Q: The target is the HTH-type transcriptional regulator RipA from Actinomycetes.

Target sequence: MRGRGYFGRERRGHDQHRAEEAEDRPTVVRSFQARGALLRALCAILQADPGDRRTLAELGRHVGASGRTLSRLFRSDLGMTFPQWRTQLRLHHALILLTGRTPVTAVAHRCGWSSTSAFIEVFRRTFGHTPGSHPAG

Starting minibinder: MRRRIELLEEYAEGALLRGVPALEVYDRGLEAFAAGEIDERSFRRFRRELARYNREFDRRFRRR

In silico complex, binder last:
Amino acid sequence: MRGRGYFGRERRGHDQHRAEEAEDRPTVVRSFQARGALLRALCAILQADPGDRRTLAELGRHVGASGRTLSRLFRSDLGMTFPQWRTQLRLHHALILLTGRTPVTAVAHRCGWSSTSAFIEVFRRTFGHTPGSHPAG
Amino acid sequence: MRRRIELLEEYAEGALLRGVPALEVYDRGLEAFAAGEIDERSFRRFRRELARYNREFDRRFRRR
């Protein structure tokens, strides 16, 4: 039970300004659920097409939120930018294609990379091995 | 309930190391909060720690 990694490791004094807005629990729960629903709708779009190149503003029109709102949700709720999160999904799709024997160059382009070398570097940094050495299923 | 947040934090660290998408990890915490298994303070801490982990991700896996 000793989570000494990134969770609980260190605490810098941070302002707790949200504590001055004491809303009841059902209202707070609904607020976070609505924000989660927006992020999940965006996720579904990108899971269906990881190579989607639309801007966050364009995708936001589809899910009923401005790009600015979505960008803030990614940062506040996930601590990521939208591009970082999109890269995460693209890499997961790349794993599926590599297992299916798709050539590395084709994997990079189908997942939205314009440079195979850029894809290889991001993949290796994330998974600890190159796409070419990834086991095929 | 107090032990619930510790279990969530252990889950999240392991899941993120295995490459589980950050939104899935976030949703697990939100489900616990919505179900009343953790309180708002614990959920906001979980969210803050998840955000901290994600901001430090490049440092852990990048060598300059």

A: All structures and outcomes here are computed predictions of the interface, with no experiment behind them.

Q: Where is the F33L candidate predicted to land relative to the starting design?

A: Below it, so the start remains the running best. In the binder's second helix, F33 packs against target V28, V29 and F32 and makes a backbone hydrogen bond to R25. Leucine only grazes F32, probably lacking the ring's reach across this hydrophobic patch. New contacts elsewhere, with target L78 and Q84, do not compensate.

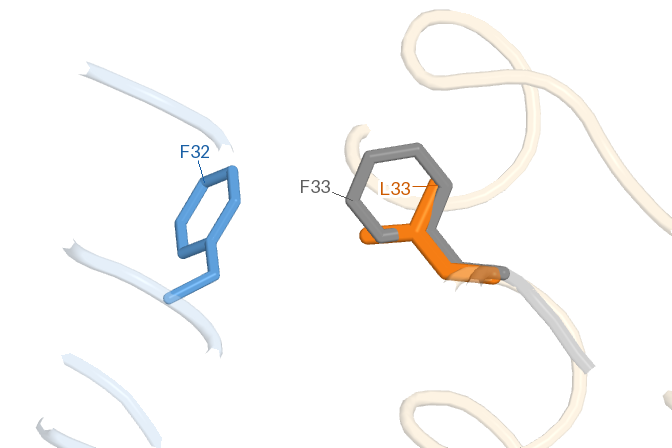
F33L near target F32, with the old binder overlaid on the new pose, the old side chain gray, the new one orange and target residues blue. Each close-up shows one of several predicted models, with close polar atoms joined by dashes; the text goes by what most predictions agree on, which may be fewer bonds.

Q: Is D27E predicted to bind better, worse or the same as the running best?

A: Better, and it becomes the running best. Either acid at this second-helix position forms a salt bridge with target R40. Glutamate is one methylene longer and may reach the arginine with less strain.

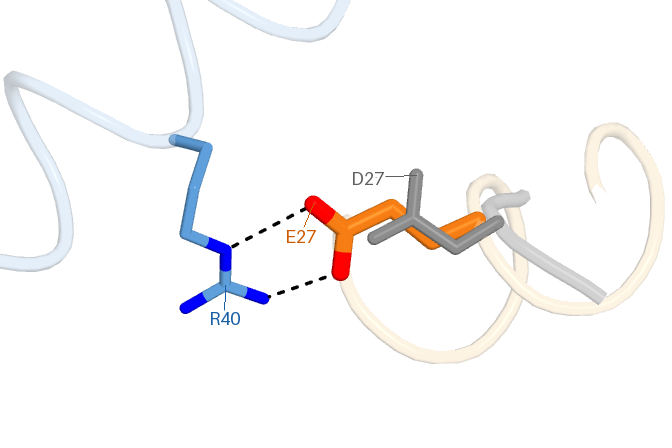
D27E beside target R40.

Q: Is A34F+E40L+R47E expected to be a better binder than the running best?

A: No, far poorer, with no reliable pose. Binder A34 only brushed the target, and E40 lay against target V28. R47, in the third helix, packed on target F32 and formed a salt bridge with D77. Reversing its charge could repel D77 despite the positive R35 nearby, but the three mutations cannot be separated.

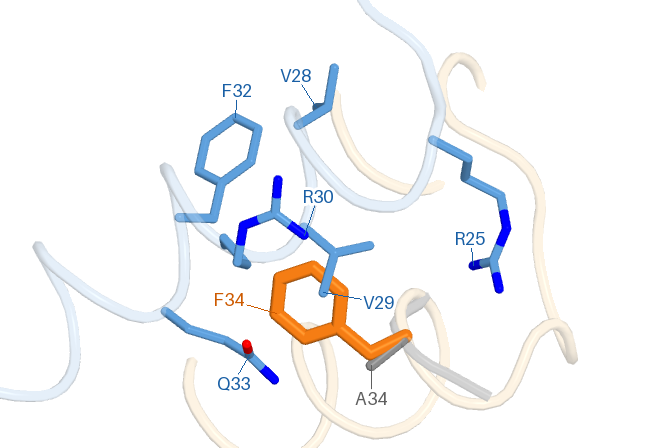
A34F overlaid on the earlier pose, near target R25, V29 and Q33.

Q: Where does G19N+A34D+E40L land in the predictions?

A: Below the running best. Binder N19 keeps the backbone hydrogen bond to target H92, D34 gains a salt bridge with R40, and L40 trades V28 for V29 and F32. However, the pose shifts: binder L30 and F43 leave target F32, and F33 leaves V28. That lost packing may outweigh the gains.

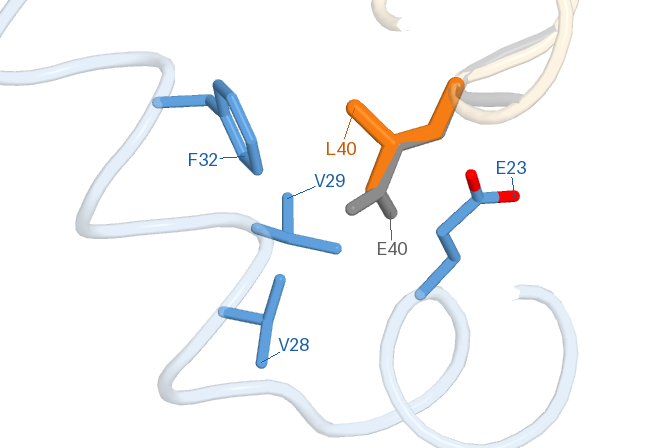
E40L near target V28, V29 and F32, with the old binder overlaid on the new pose.

Q: Is V20Q+N54E predicted to be better, worse or the same?

A: Far worse, and no dependable pose emerges. Binder V20 had little contact, but third-helix N54 packed on target M80 and hydrogen-bonded to the L78 backbone. An amide can donate a hydrogen bond while a charged glutamate cannot, which may matter here, though V20Q could also contribute.

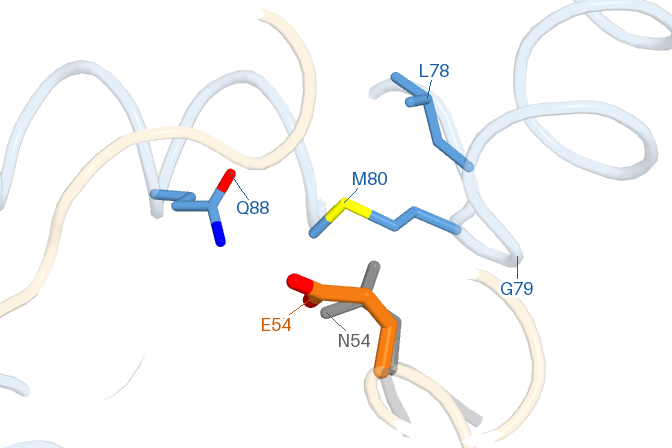
N54E overlaid on the earlier pose, near target L78, G79 and M80.

Q: Does F61D make a better predicted binder than the running best?

A: No, a far poorer one, whose placement is uncertain. F61, near the end of the binder's third helix, only skimmed target R125, so its contacts do not explain a loss this large.

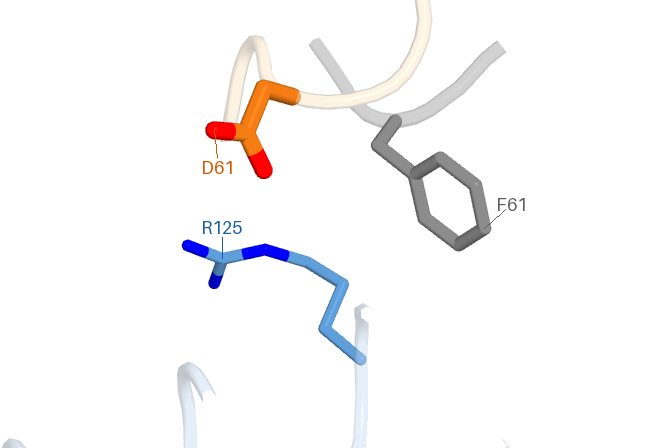
F61D overlaid on the earlier pose, near target R125.

Q: Where is L23E+L50V predicted to land?

A: Far below the running best, without a credible pose. Binder L23 sat against target L39, R40 and C43, while L50 lightly touched D77 and L78. Burying a charge in the largely nonpolar site around L23 is a likely cost, although L50V is not tested alone.

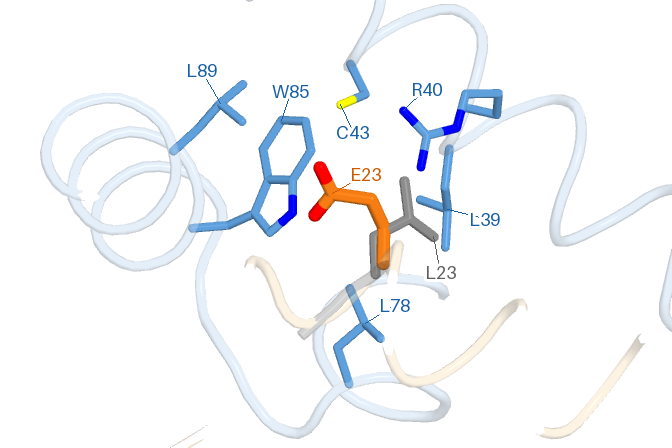
L23E overlaid on the earlier pose, near target L39, R40 and C43.

Q: Is predicted binding better, worse or the same with F33D?

A: Far worse, with no trustworthy pose. The binder's ring covered target V28, V29 and F32, and aspartate offers that patch only a small, charged group. Together with F33L, this suggests the position needs a large hydrophobic surface.

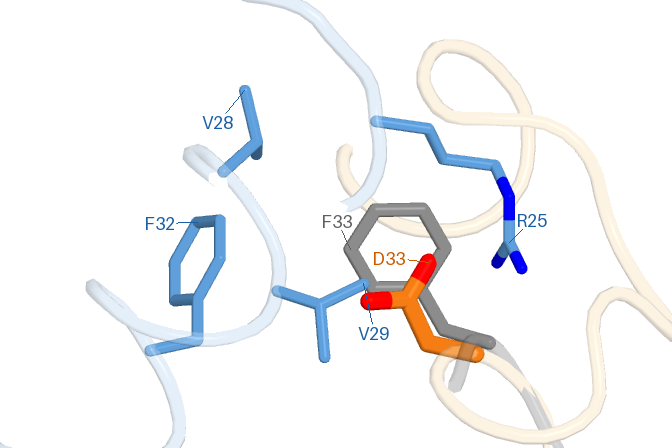
F33D overlaid on the earlier pose, near target R25, V28, V29 and F32.

Q: Is Y26L+E27Y+L50E expected to beat the running best?

A: No, it is far poorer and finds no convincing pose. The binder gives up the Y26 ring that lay on target D77 and L78, along with the E27 salt bridge to R40. L50E also puts an acid near target D77. Any of these could contribute.

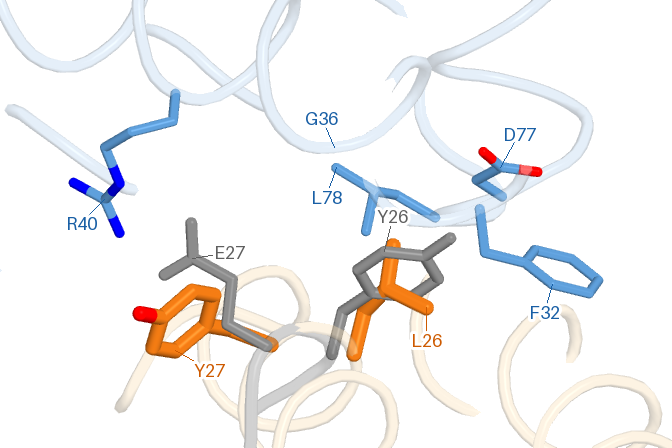
Y26L and E27Y overlaid on the earlier pose, near target R40, D77 and L78.

Q: Where do the predictions place R18P+A32M+D58L?

A: Above the running best, so all three mutations carry forward. In the binder's loop, R18 hardly reached target L95, whereas P18 packs on M80 and Q88. In the third helix, D58 hydrogen-bonded to target Q84; L58 instead packs on M80, Q84 and Q88. Position 32 makes no lasting contact either way.

The pose shifts, bringing binder L17 onto target L91, H92 and F127, while P21 and A22 lose their contacts with H92 and Q88, respectively. Broader hydrophobic coverage plausibly explains the gain, but no single mutation can be credited.

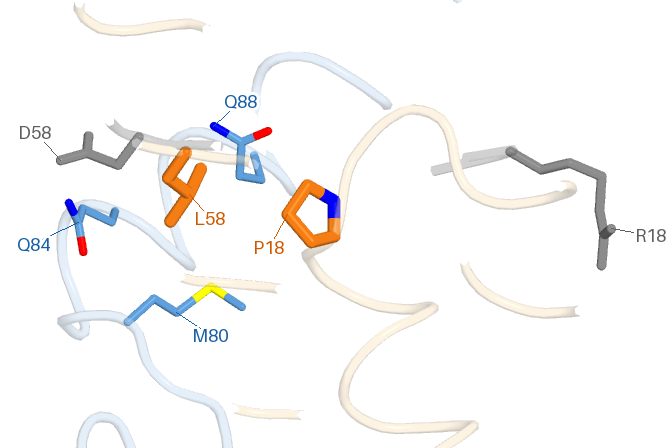
D58L and R18P near target M80, Q84 and Q88, with the old binder overlaid on the new pose.

Q: Is P18R+L23M+L58E predicted to be better, worse or the same?

A: Worse. Binder R18 again only grazes target L95, E58 keeps just Q84, and M23 swaps C43 for G36. The pose moves and binder L17 leaves target L91, H92 and F127. Much of the recently gained packing disappears, supporting its likely value.

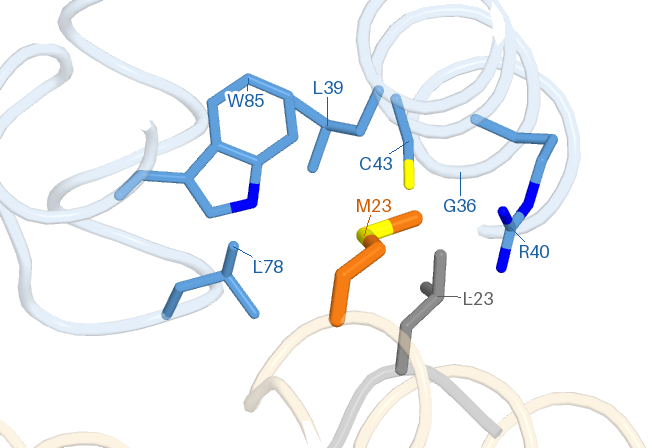
L23M near target G36, L39, R40 and C43.

Q: Is L7A+E10R+N54V a better predicted binder than the running best?

A: No, a poorer one. Positions 7 and 10, in the binder's first helix, have no steady contact with the target. V54 packs along target L78, G79 and M80 but loses asparagine's hydrogen bond. Binder P18 also leaves M80, and V20 leaves C43 and Q47. The missing bond may matter, though first-helix effects cannot be excluded.

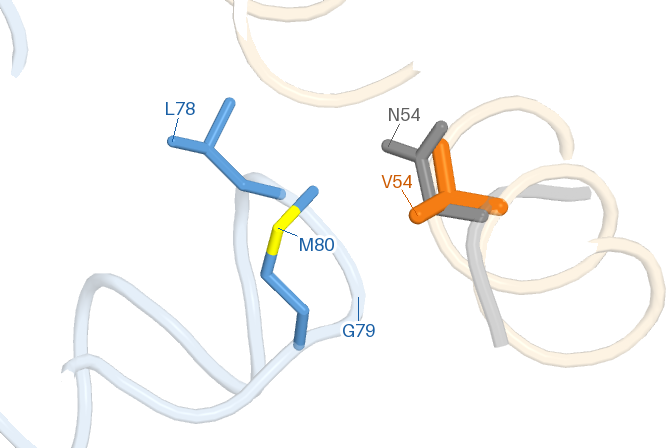
N54V near target L78, G79 and M80.

Q: Where is E27Y+R45Q expected to land?

A: Below the running best. Binder Y27 packs on target R40 and hydrogen-bonds to its backbone, but the salt bridge is gone. Position 45 stays off the interface. As the pose shifts, binder V20 loses C43, and L23 exchanges R40 for L78 and W85. A neutral ring seems a poor substitute for the charge pair.

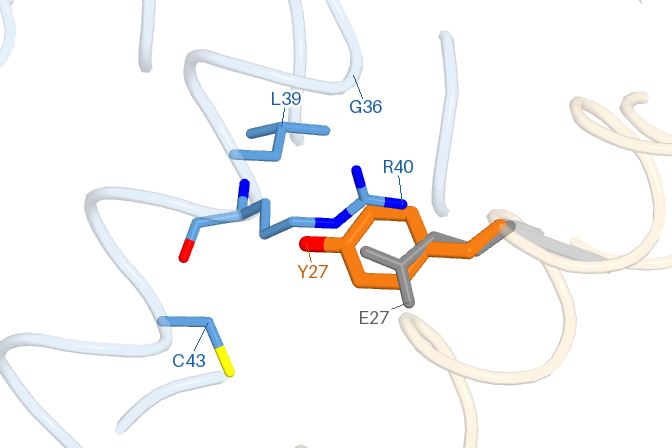
E27Y near target G36, L39, R40 and C43.

Q: Is R3Y+E27D predicted to bind better, worse or the same?

A: Worse. Binder position 3 has no persistent contact, and D27 still forms the salt bridge with target R40. Yet the pose shifts and binder V20 loses C43. R3Y may play a part, but the result agrees with the earlier preference for the longer acid.

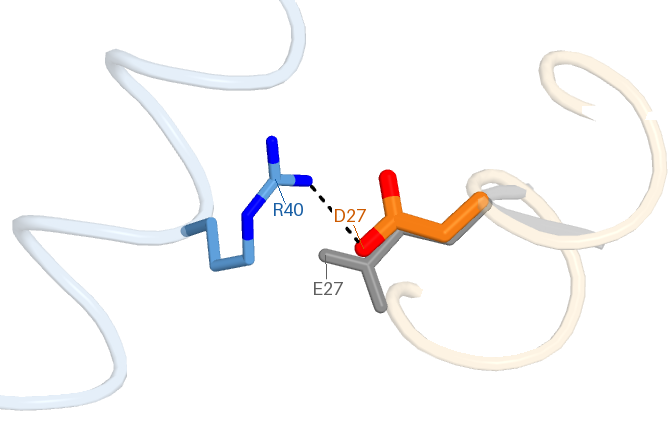
E27D beside target R40.

Q: Is the L23F candidate a better binder in the predictions?

A: No, it is far poorer than the running best. Binder F23 touches target L39, R40 and C43 just as leucine did, so the contacts alone do not explain it. The rigid, bulkier ring may fit this site badly.

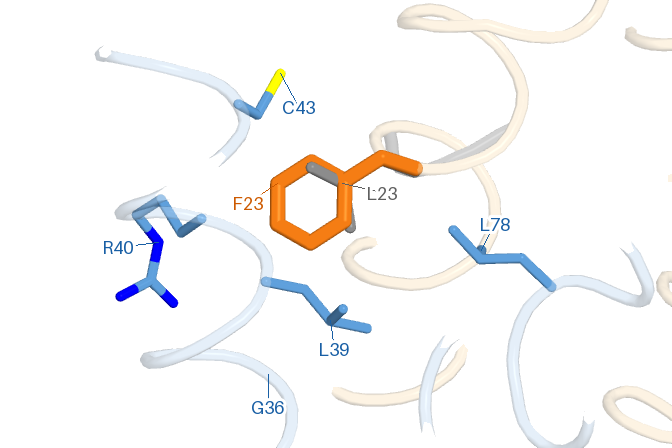
L23F near target L39, R40 and C43.

Q: Where does N54I land in the predictions?

A: Below the running best. Binder I54 keeps target M80 but loses the hydrogen bond to the L78 backbone. The pose shifts, adding contacts with target F127, Q88 and H92, while binder P18 and V20 lose the same partners as with N54V. This lone mutation suggests that asparagine's bond helps seat the binder.

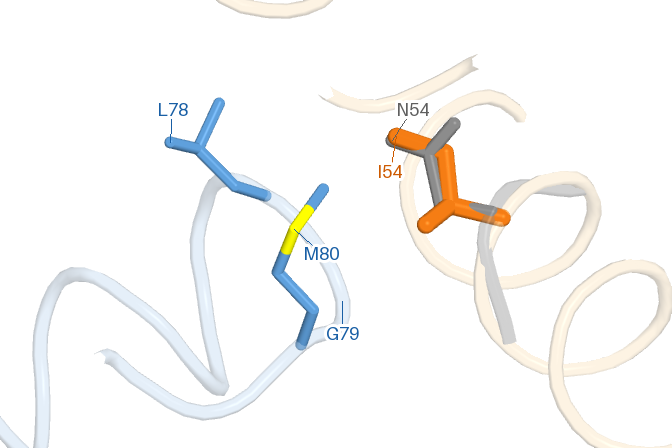
N54I near target L78, G79 and M80.

Q: Is L23I+Y53I predicted to be better, worse or the same?

A: Better, and it becomes the running best. Binder I23 retains target L39, R40 and C43 and adds W85, while binder Y26 gains L39. Isoleucine's different branching may fill the site more snugly without added bulk. Position 53 has no steady contact before or after, but could contribute indirectly.

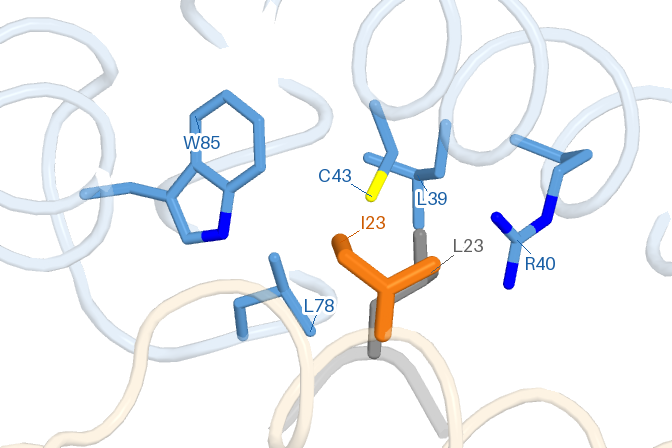
L23I near target L39, R40, C43 and W85.

Q: Is E6R+N54D+F61R expected to improve on the running best?

A: No, it is far poorer, with no reliable placement. Binder E6 was off the interface. N54D replaces the amide that bonded to the target L78 backbone with an acid. F61R removes a ring now packed on target Q88 and T126 and puts positive charge near R125. Both are plausible costs, neither isolated.

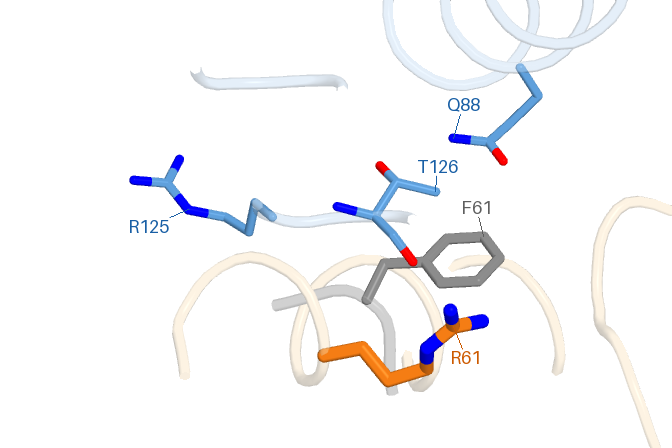
F61R overlaid on the earlier pose, near target Q88, R125 and T126.

Q: Where is V20I+I23R+L58E predicted to land?

A: Far below the running best, in a different pose. Binder I20 leaves target C43 and Q47, keeps L89 and picks up W85, Q88 and H92. R23 and E58 make no lasting contacts. Charging these two hydrophobic positions probably undermines the original fit.

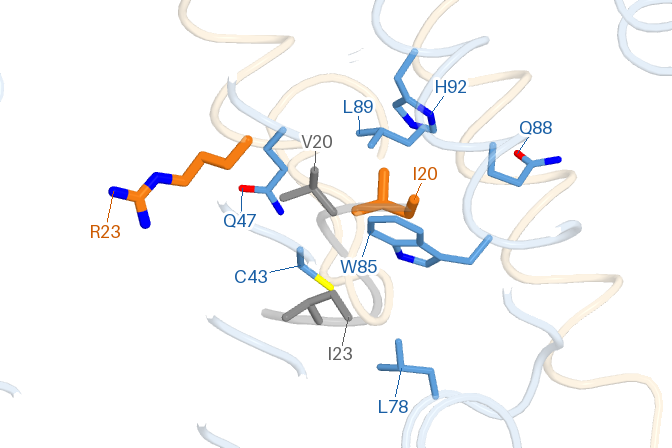
V20I and I23R near target C43, W85, L89 and H92.

Q: Which design is best overall?

A: The one carrying R18P+L23I+D27E+A32M+Y53I+D58L. It is predicted to bind far better than the start, with a confidently modelled interface.

Its sequence is: MRRRIELLEEYAEGALLPGVPAIEVYERGLEMFAAGEIDERSFRRFRRELARINREFLRRFRRR

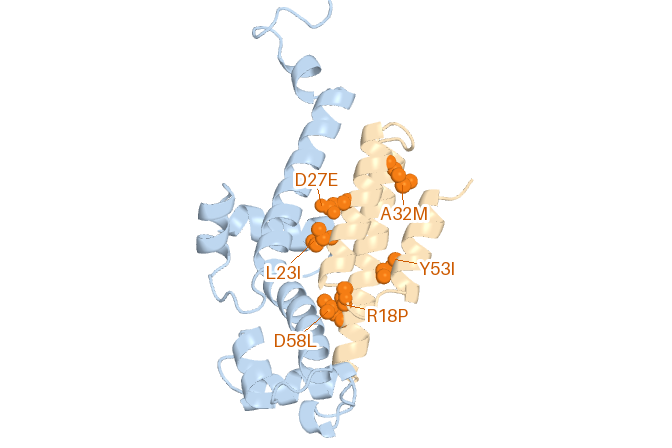
The final complex, with the target pale blue, the binder pale orange and side chains that differ from the start shown as orange spheres.

Q: What does this target want from a binder?

A: The predictions favor broad hydrophobic coverage held by a few well-placed polar groups. Binder position 33 wants a large ring against target V28, V29 and F32, with L30 and F43 also covering F32. Position 23 suits a branched aliphatic side chain beside target L39, C43 and W85. Binder L17, P18, V20, L58 and F61 extend the packing across target M80, Q88, L89, H92 and F127, although their support comes mostly from contacts and combined mutations.

Among polar contacts, the predictions favor glutamate at binder position 27 for target R40 and asparagine at 54 for the L78 backbone. Binder Y26 and R47, both engaging target D77, appear worth keeping. They disfavor a ring at 23, a smaller side chain at 33, hydrophobic replacements at 54 and aspartate at 61. Every candidate that puts a new charge at 23, 33, 54 or 58 is also predicted to bind worse.